User: Which surface of the target does the binder cover? The target is a DUF2787 domain-containing protein from Shewanella, and the binder is a 74-residue minibinder.

Target sequence: MKIHRETILPLPEPFYELLERQLGALNHPDLNSVTFNYRDPDYSYESGGYHPVEINLYRQDDCWYLNYFTDFAYCGGPFPELEKEMEVLFQEKQVYNSFFGRCYLEHADSQVRLLLENFCNYVEMEVYQVQVSAD

Starting binder sequence: MKKKYKEYTREELLQIVEDAIKEFFKYFGDYSEDFEEIKIKALDFVKFVLRPLPYKGVTVTEEEILDLIEKLKQ

In silico complex, binder last:
Amino acid sequence: MKIHRETILPLPEPFYELLERQLGALNHPDLNSVTFNYRDPDYSYESGGYHPVEINLYRQDDCWYLNYFTDFAYCGGPFPELEKEMEVLFQEKQVYNSFFGRCYLEHADSQVRLLLENFCNYVEMEVYQVQVSAD
Amino acid sequence: MKKKYKEYTREELLQIVEDAIKEFFKYFGDYSEDFEEIKIKALDFVKFVLRPLPYKGVTVTEEEILDLIEKLKQ
């Protein structure tokens, strides 16, 4: 299983390698779309913890492509709910961040690289339970 | 205990802070005359970036962050 490497912003190679291993473990040759949900079971508004992450990939011509990487956080209010905190839209080449809204991917390169490096660290620390949705 | 995962050093944290400040001002390049508001937002953004990072008993203080924000303003 090979994921197409982004050319506008080089991403950390461990990020690709992690996802290629997870795609390979699915053992389903006819999948065209996969969503990975990474969750810290202890994360709550009151106690904190590791924020949930959702990653979507799609397949074209035996190659996989990154679609989005979304990080969520509980936001304050009388009824805290999980909301998008940061999102990378790889094919649209855009980044959403709750502080500045949307910008072009090339204008947030350090933030995106740090986000993905931290995610890889957290996977290595085994902080997540992973759920897979595939079509 | 064997360390298998990345923990950031103080030097790495300071570089991450500097990069975050530069990216914040790059995005907010049309600064208003309300620099105190922009400084508070920049500080909050830096705290947001640092919040998830693992480290070992070493932190970057708000005073250090504010000093960097003022230095990097131009």

Reply: The site spans a helical stretch toward the target's C-terminus, the strands beside it and several loops, with a mix of aromatic, aliphatic and polar side chains. Every structure and outcome here is a computed prediction, with nothing measured in the lab. Each trial is compared with the parent, meaning the best design so far.

User: The first trial is Y5D, in the binder's N-terminal loop. How does it fare?

Reply: It scores level with the parent, so the starting design stays. An aromatic ring gives way to a short acidic side chain, but neither version has a reliable placement on the target, which leaves no contacts to compare.

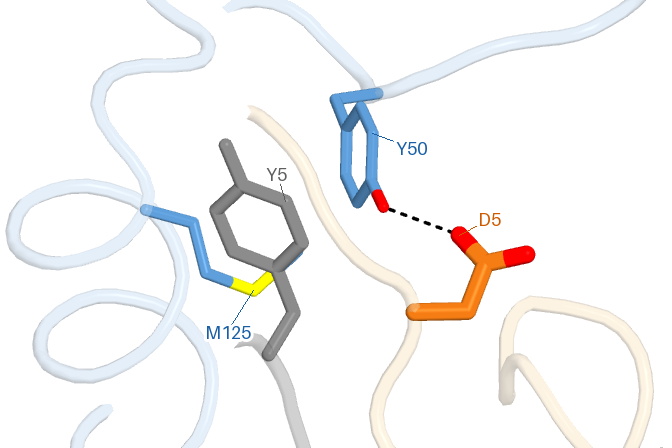
Y5D near target Tyr50 and Met125, with the old binder laid onto the new pose, the old side chain gray, the new one orange and target residues blue. In every panel, a dashed line is a polar contact in that particular model; a bond that most other predictions lack is treated as absent in the text.

User: What about I16M, K26T and Y27L together, in the first helix?

Reply: The trio scores below the parent. It removes a positive charge and an aromatic ring and makes one hydrophobic side chain more flexible. The pose remains uncertain, and no single swap can be blamed.

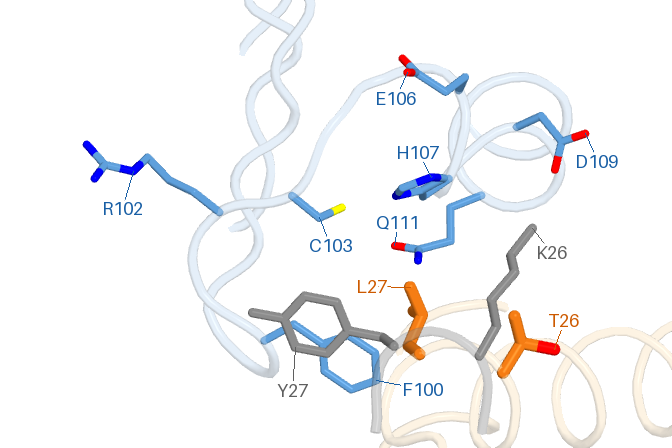
Y27L and K26T, with target residues including Phe100, Cys103 and His107.

User: And F48R, in the second helix?

Reply: F48R scores below the parent. Since it comes alone, the position may suit a hydrophobic ring better than a long, charged side chain, though there are no dependable contacts to confirm that.

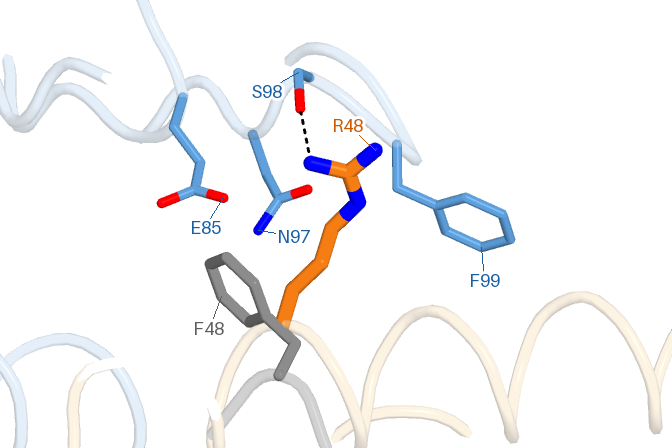
F48R beside target Glu85, Asn97, Ser98 and Phe99.

User: How do E23K and Y27W do in the first helix?

Reply: Together they score below the parent. One swap reverses a charge and the other enlarges a ring. With neither design settled on the target, the cause is unclear.

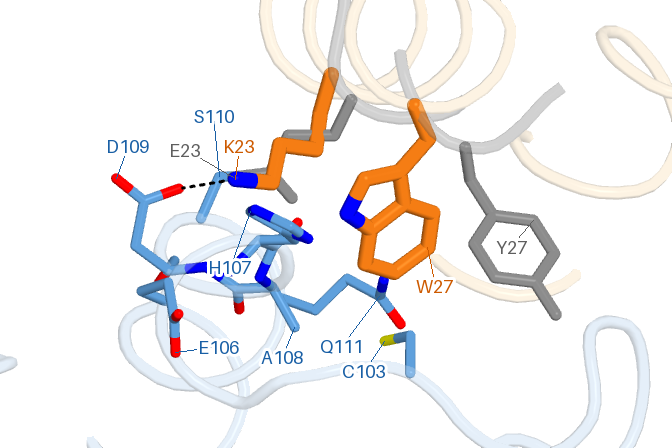
E23K and Y27W, with target residues including Cys103, His107 and Gln111.

User: What happens with Y5F in the N-terminal loop, plus E23R and K26N in the first helix?

Reply: The result is a score below the parent's. Both trials that put a positive charge at binder position 23 have lost ground, but each includes other swaps and lacks a trustworthy pose, so the pattern is only suggestive.

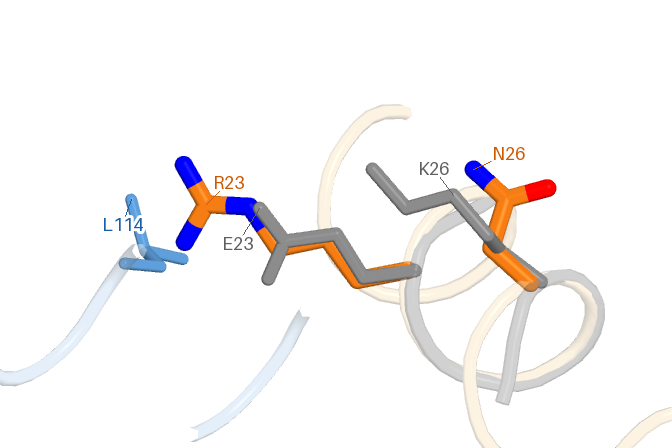
E23R and K26N with target Leu114, the old binder laid onto the new pose.

User: What about K41R and F48L, both in the second helix?

Reply: This pair scores below the parent. K41R keeps its charge, while F48L stays hydrophobic but gives up the ring. Alongside F48R, that hints at a preference for phenylalanine at binder position 48, although the placement is uncertain and K41R may contribute.

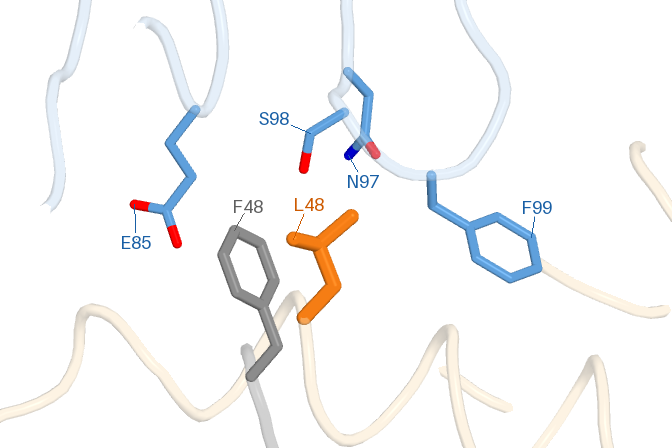
F48L beside target Glu85, Asn97, Ser98 and Phe99.

User: How does R51N fare, near the end of that helix?

Reply: It scores about even with the parent and is not kept. The smaller, neutral asparagine makes no consistent contact with the target, and the parent's pose is too doubtful to show what the arginine does.

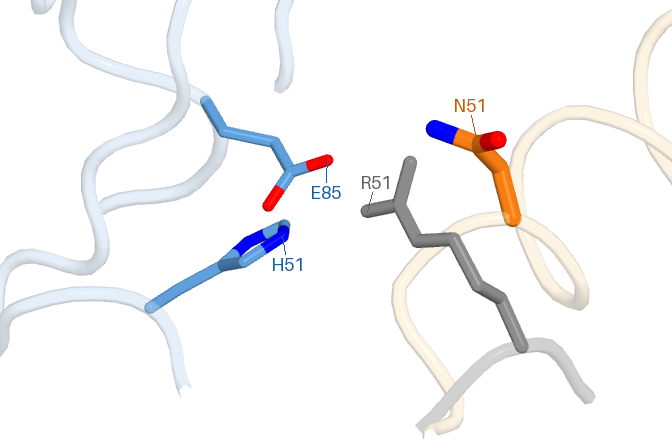
R51N with target His51 and Glu85.

User: And L53A, in the loop after the second helix?

Reply: The score is essentially unchanged, so the parent stays. Alanine removes most of a hydrophobic side chain, but with both poses unresolved, this says little about what leucine could do in a formed interface.

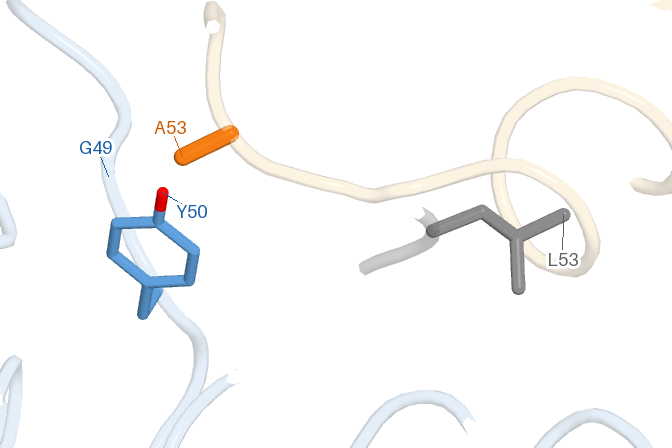
L53A near target Gly49 and Tyr50, the old binder laid onto the new pose.

User: What do K6S in the N-terminal loop and I16L in the first helix do?

Reply: They score below the parent. One removes a positive charge and the other moves the branch in a hydrophobic side chain. Neither design docks convincingly, so contacts offer no explanation.

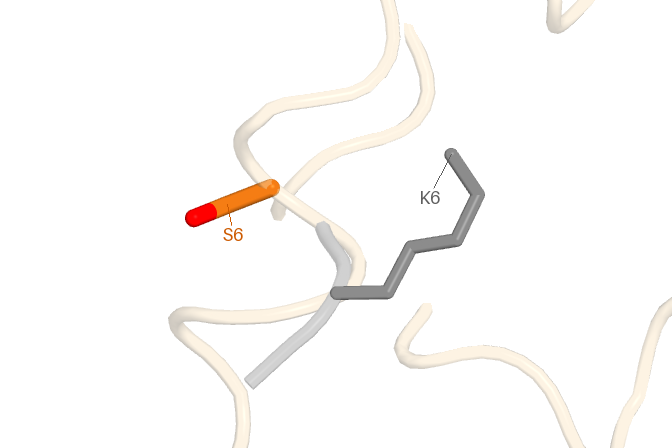
K6S, with the old binder laid onto the new pose and no target residue close enough to draw.

User: What about E23F, in the first helix?

Reply: E23F scores far above the parent and is carried forward. With glutamate there, the binder has no reliable placement. With phenylalanine it has one, and the ring nestles against target Phe100, Cys103, His107, Ala108 and Gln111, where a strand meets a helix.

Because the swap comes alone, the gain belongs to it. The likely reason is that these target residues offer rings and small nonpolar side chains that phenylalanine can cover, whereas a charged group would have to shed water to sit there. That also fits the lack of any gain in the trials with lysine or arginine at this position.

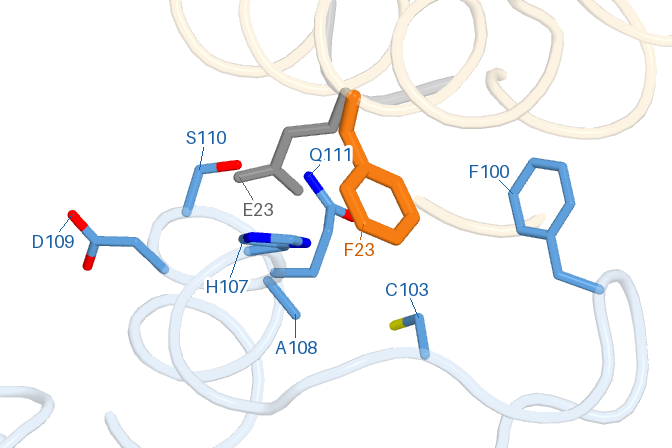
E23F among target residues including Phe100, Cys103, His107, Ala108 and Gln111.

User: On that parent, how do D44E in the second helix and P54F in the following loop fare?

Reply: The pair scores above the parent, and both swaps are kept. Binder Glu44 rests against target Phe99, as the aspartate does in the parent. Binder Pro54 only grazes target Asn118 and Asn121, whereas Phe54 lies against target Gly49 and Tyr50 and makes a backbone hydrogen bond to target Tyr122.

The binder's N-terminal contacts change too. Its Lys3 gains a salt bridge with target Asp40, and its Lys4 gains hydrogen bonds to target Tyr50 and the backbone of target Met125. Meanwhile, binder Tyr5 loses its packing against target Met125, and binder Lys6 and Pro52 lose backbone hydrogen bonds to target Asn121 and Tyr122, respectively. A ring lying over an open glycine loop is a plausible source of the gain, but neither swap is tested alone.

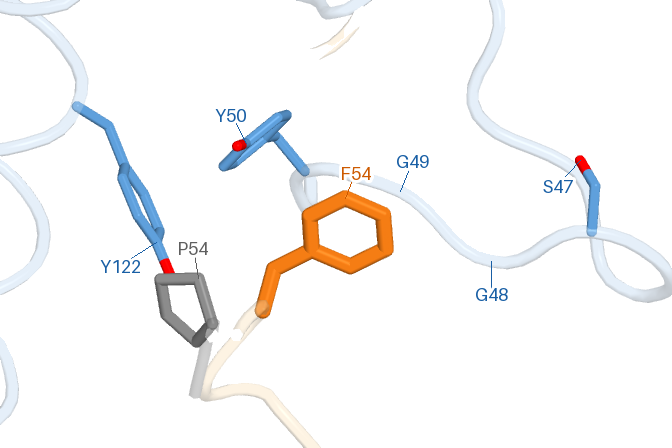
P54F with target Ser47, Gly48, Gly49, Tyr50 and Tyr122, the old binder laid onto the new pose.

User: What does F28R do, in the first helix?

Reply: It scores below the parent and is dropped. Binder Phe28 sits against target Phe100, which the arginine hardly reaches. Binder Lys41 also loses contact with target Phe99, and binder Phe54 loses its hydrogen bond to target Tyr122. In this parent, arginine seems to give up aromatic packing without supplying a replacement.

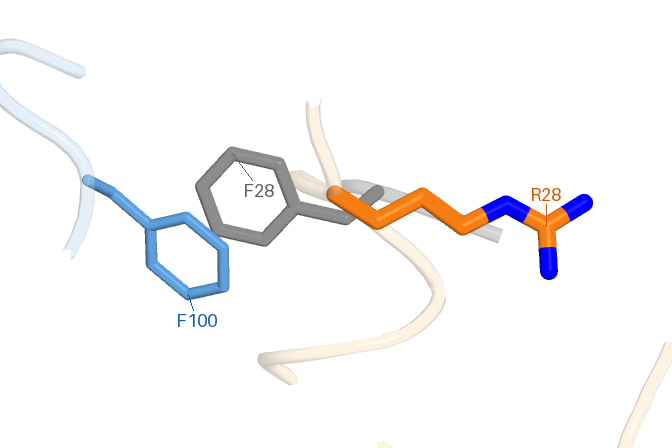
F28R beside target Phe100.

User: How about the loop swaps Y8H and F54Y?

Reply: That design scores far below the parent. In the parent, binder Tyr8 brushes target Asn118, while binder Phe54 covers target Gly49 and Tyr50 and bonds through its backbone to target Tyr122. After the swaps, the binder cannot be placed reliably. The added hydroxyl at position 54 may be hard to accommodate, but the histidine could equally be responsible.

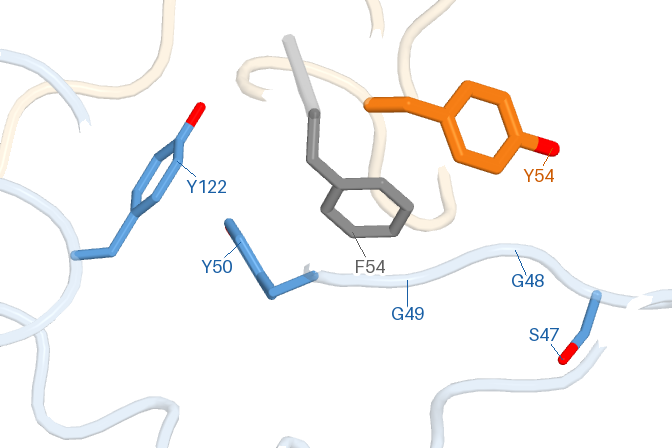
F54Y with target Ser47, Gly48, Gly49, Tyr50 and Tyr122.

User: And Y5L in the N-terminal loop with R51H in the second helix?

Reply: These score far below the parent, which stays. Beforehand, binder Tyr5 lightly touches target Tyr50 and Met125, and binder Arg51 forms a salt bridge with target Glu85. Afterward, the whole pose is in doubt. Histidine is shorter and mostly neutral, so it is unlikely to keep that bridge, but the contacts do not establish why the drop is so large or which swap causes it.

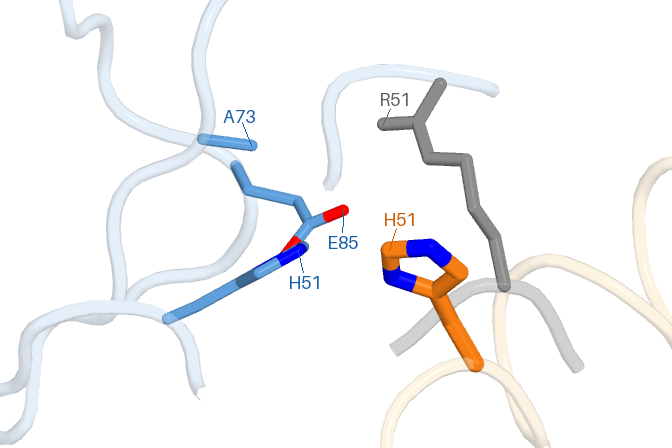
R51H with target His51, Ala73 and Glu85.

User: What comes of Y27E in the first helix with P52Q at the end of the second?

Reply: This combination scores above the parent and replaces it. Binder Tyr27 leans on target Phe100 and Cys103 and hydrogen-bonds to the backbone of target Arg102. Glu27 instead lies against target Cys103 and His107 and hydrogen-bonds to that histidine. At binder position 52, proline's contact with target His51 gives way to glutamine's with target Glu85.

Binder Leu53 now reaches target Leu114, and binder Phe54 adds target Gly48. The binder loses Lys4's packing against target Met125, Phe54's hydrogen bond to target Tyr122 and Arg51's salt bridge, so that bridge is evidently dispensable here. Removing proline may let the helix end and loop settle better, and glutamate is a reasonable partner for histidine, but their contributions cannot be separated.

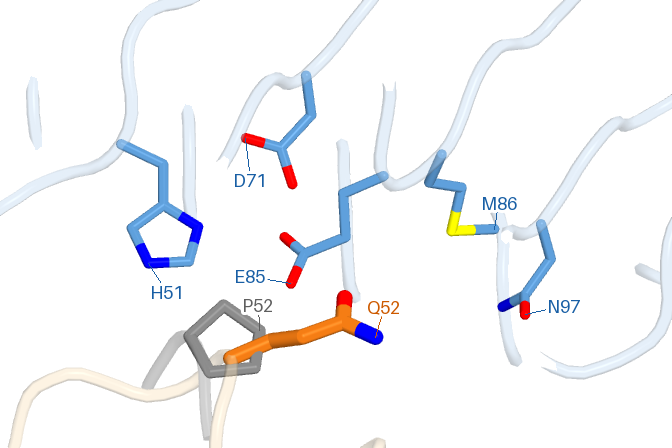
P52Q with target His51, Asp71, Glu85, Met86 and Asn97.

User: What about F28R in the first helix, S32I in the loop between the helices and R51G in the second helix?

Reply: The three score above the parent and are all kept. Like the phenylalanine it replaces, binder Arg28 lies against target Phe100, and it adds a hydrogen bond to that residue's backbone. Binder position 32 has no lasting target contact as either serine or isoleucine. Binder Arg51 has none in this parent, and Gly51 only skims target His51. Elsewhere, binder Phe24 and Glu27 gain contact with target Phe100, and binder Lys26 with target His107.

F28R alone scores below an earlier parent, so its effect may depend on its surroundings. Perhaps replacing the neighbouring Tyr27 leaves room for arginine to reach the target. The other two swaps could also account for the gain.

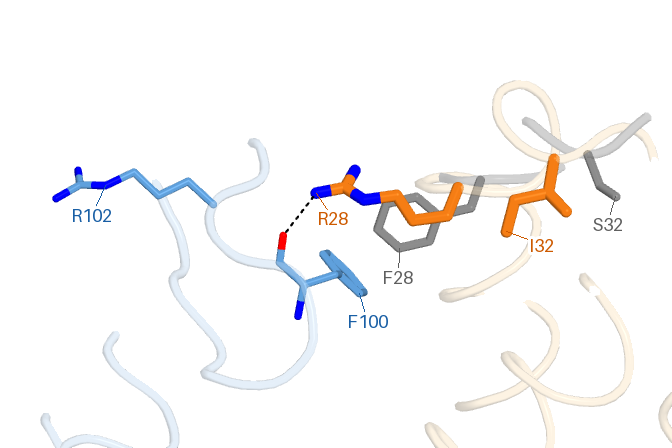
F28R and S32I with target Phe100 and Arg102.

User: Which design is best overall?

Reply: The one from that trial, which scores far above the start and has a confidently predicted interface. It carries E23F, Y27E, F28R, S32I, D44E, R51G, P52Q and P54F.

Final binder sequence: MKKKYKEYTREELLQIVEDAIKFFFKERGDYIEDFEEIKIKALEFVKFVLGQLFYKGVTVTEEEILDLIEKLKQ

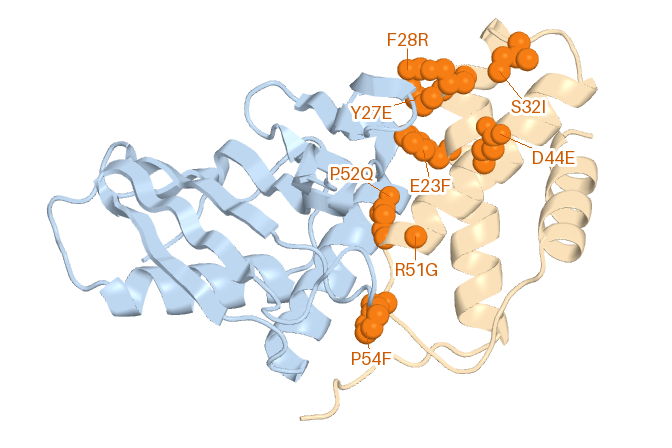
The whole final complex, with the target pale blue, the binder pale orange and side chains that differ from the start as orange spheres.

User: What does this target want from a binder?

Reply: Above all, the predictions favor phenylalanine at binder position 23, against the target patch around Phe100, Cys103 and His107. Nearby, they suggest side chains that both pack and hydrogen-bond: binder Glu27 toward target His107 and binder Arg28 toward target Phe100, each supported only in combination with other swaps.

Along the second helix, the modelled interface relies on aromatic packing, with binder Phe45 on target Phe99 and Phe100, and binder Phe48 on target Glu85, Met86, Asn97 and Phe99. Polar Glu44 and Gln52 flank those binder rings. The favored design also has aliphatic Ile16 and Leu53 against target Leu114, and Phe54 over the target loop from Gly48 to Tyr50.

The predictions argue against a charge at binder position 23, losing the ring at 48, and introducing Arg28 alone beside Tyr27. They strongly disfavor Y8H with F54Y and Y5L with R51H, so even a change that looks conservative needs checking in the design that will carry it.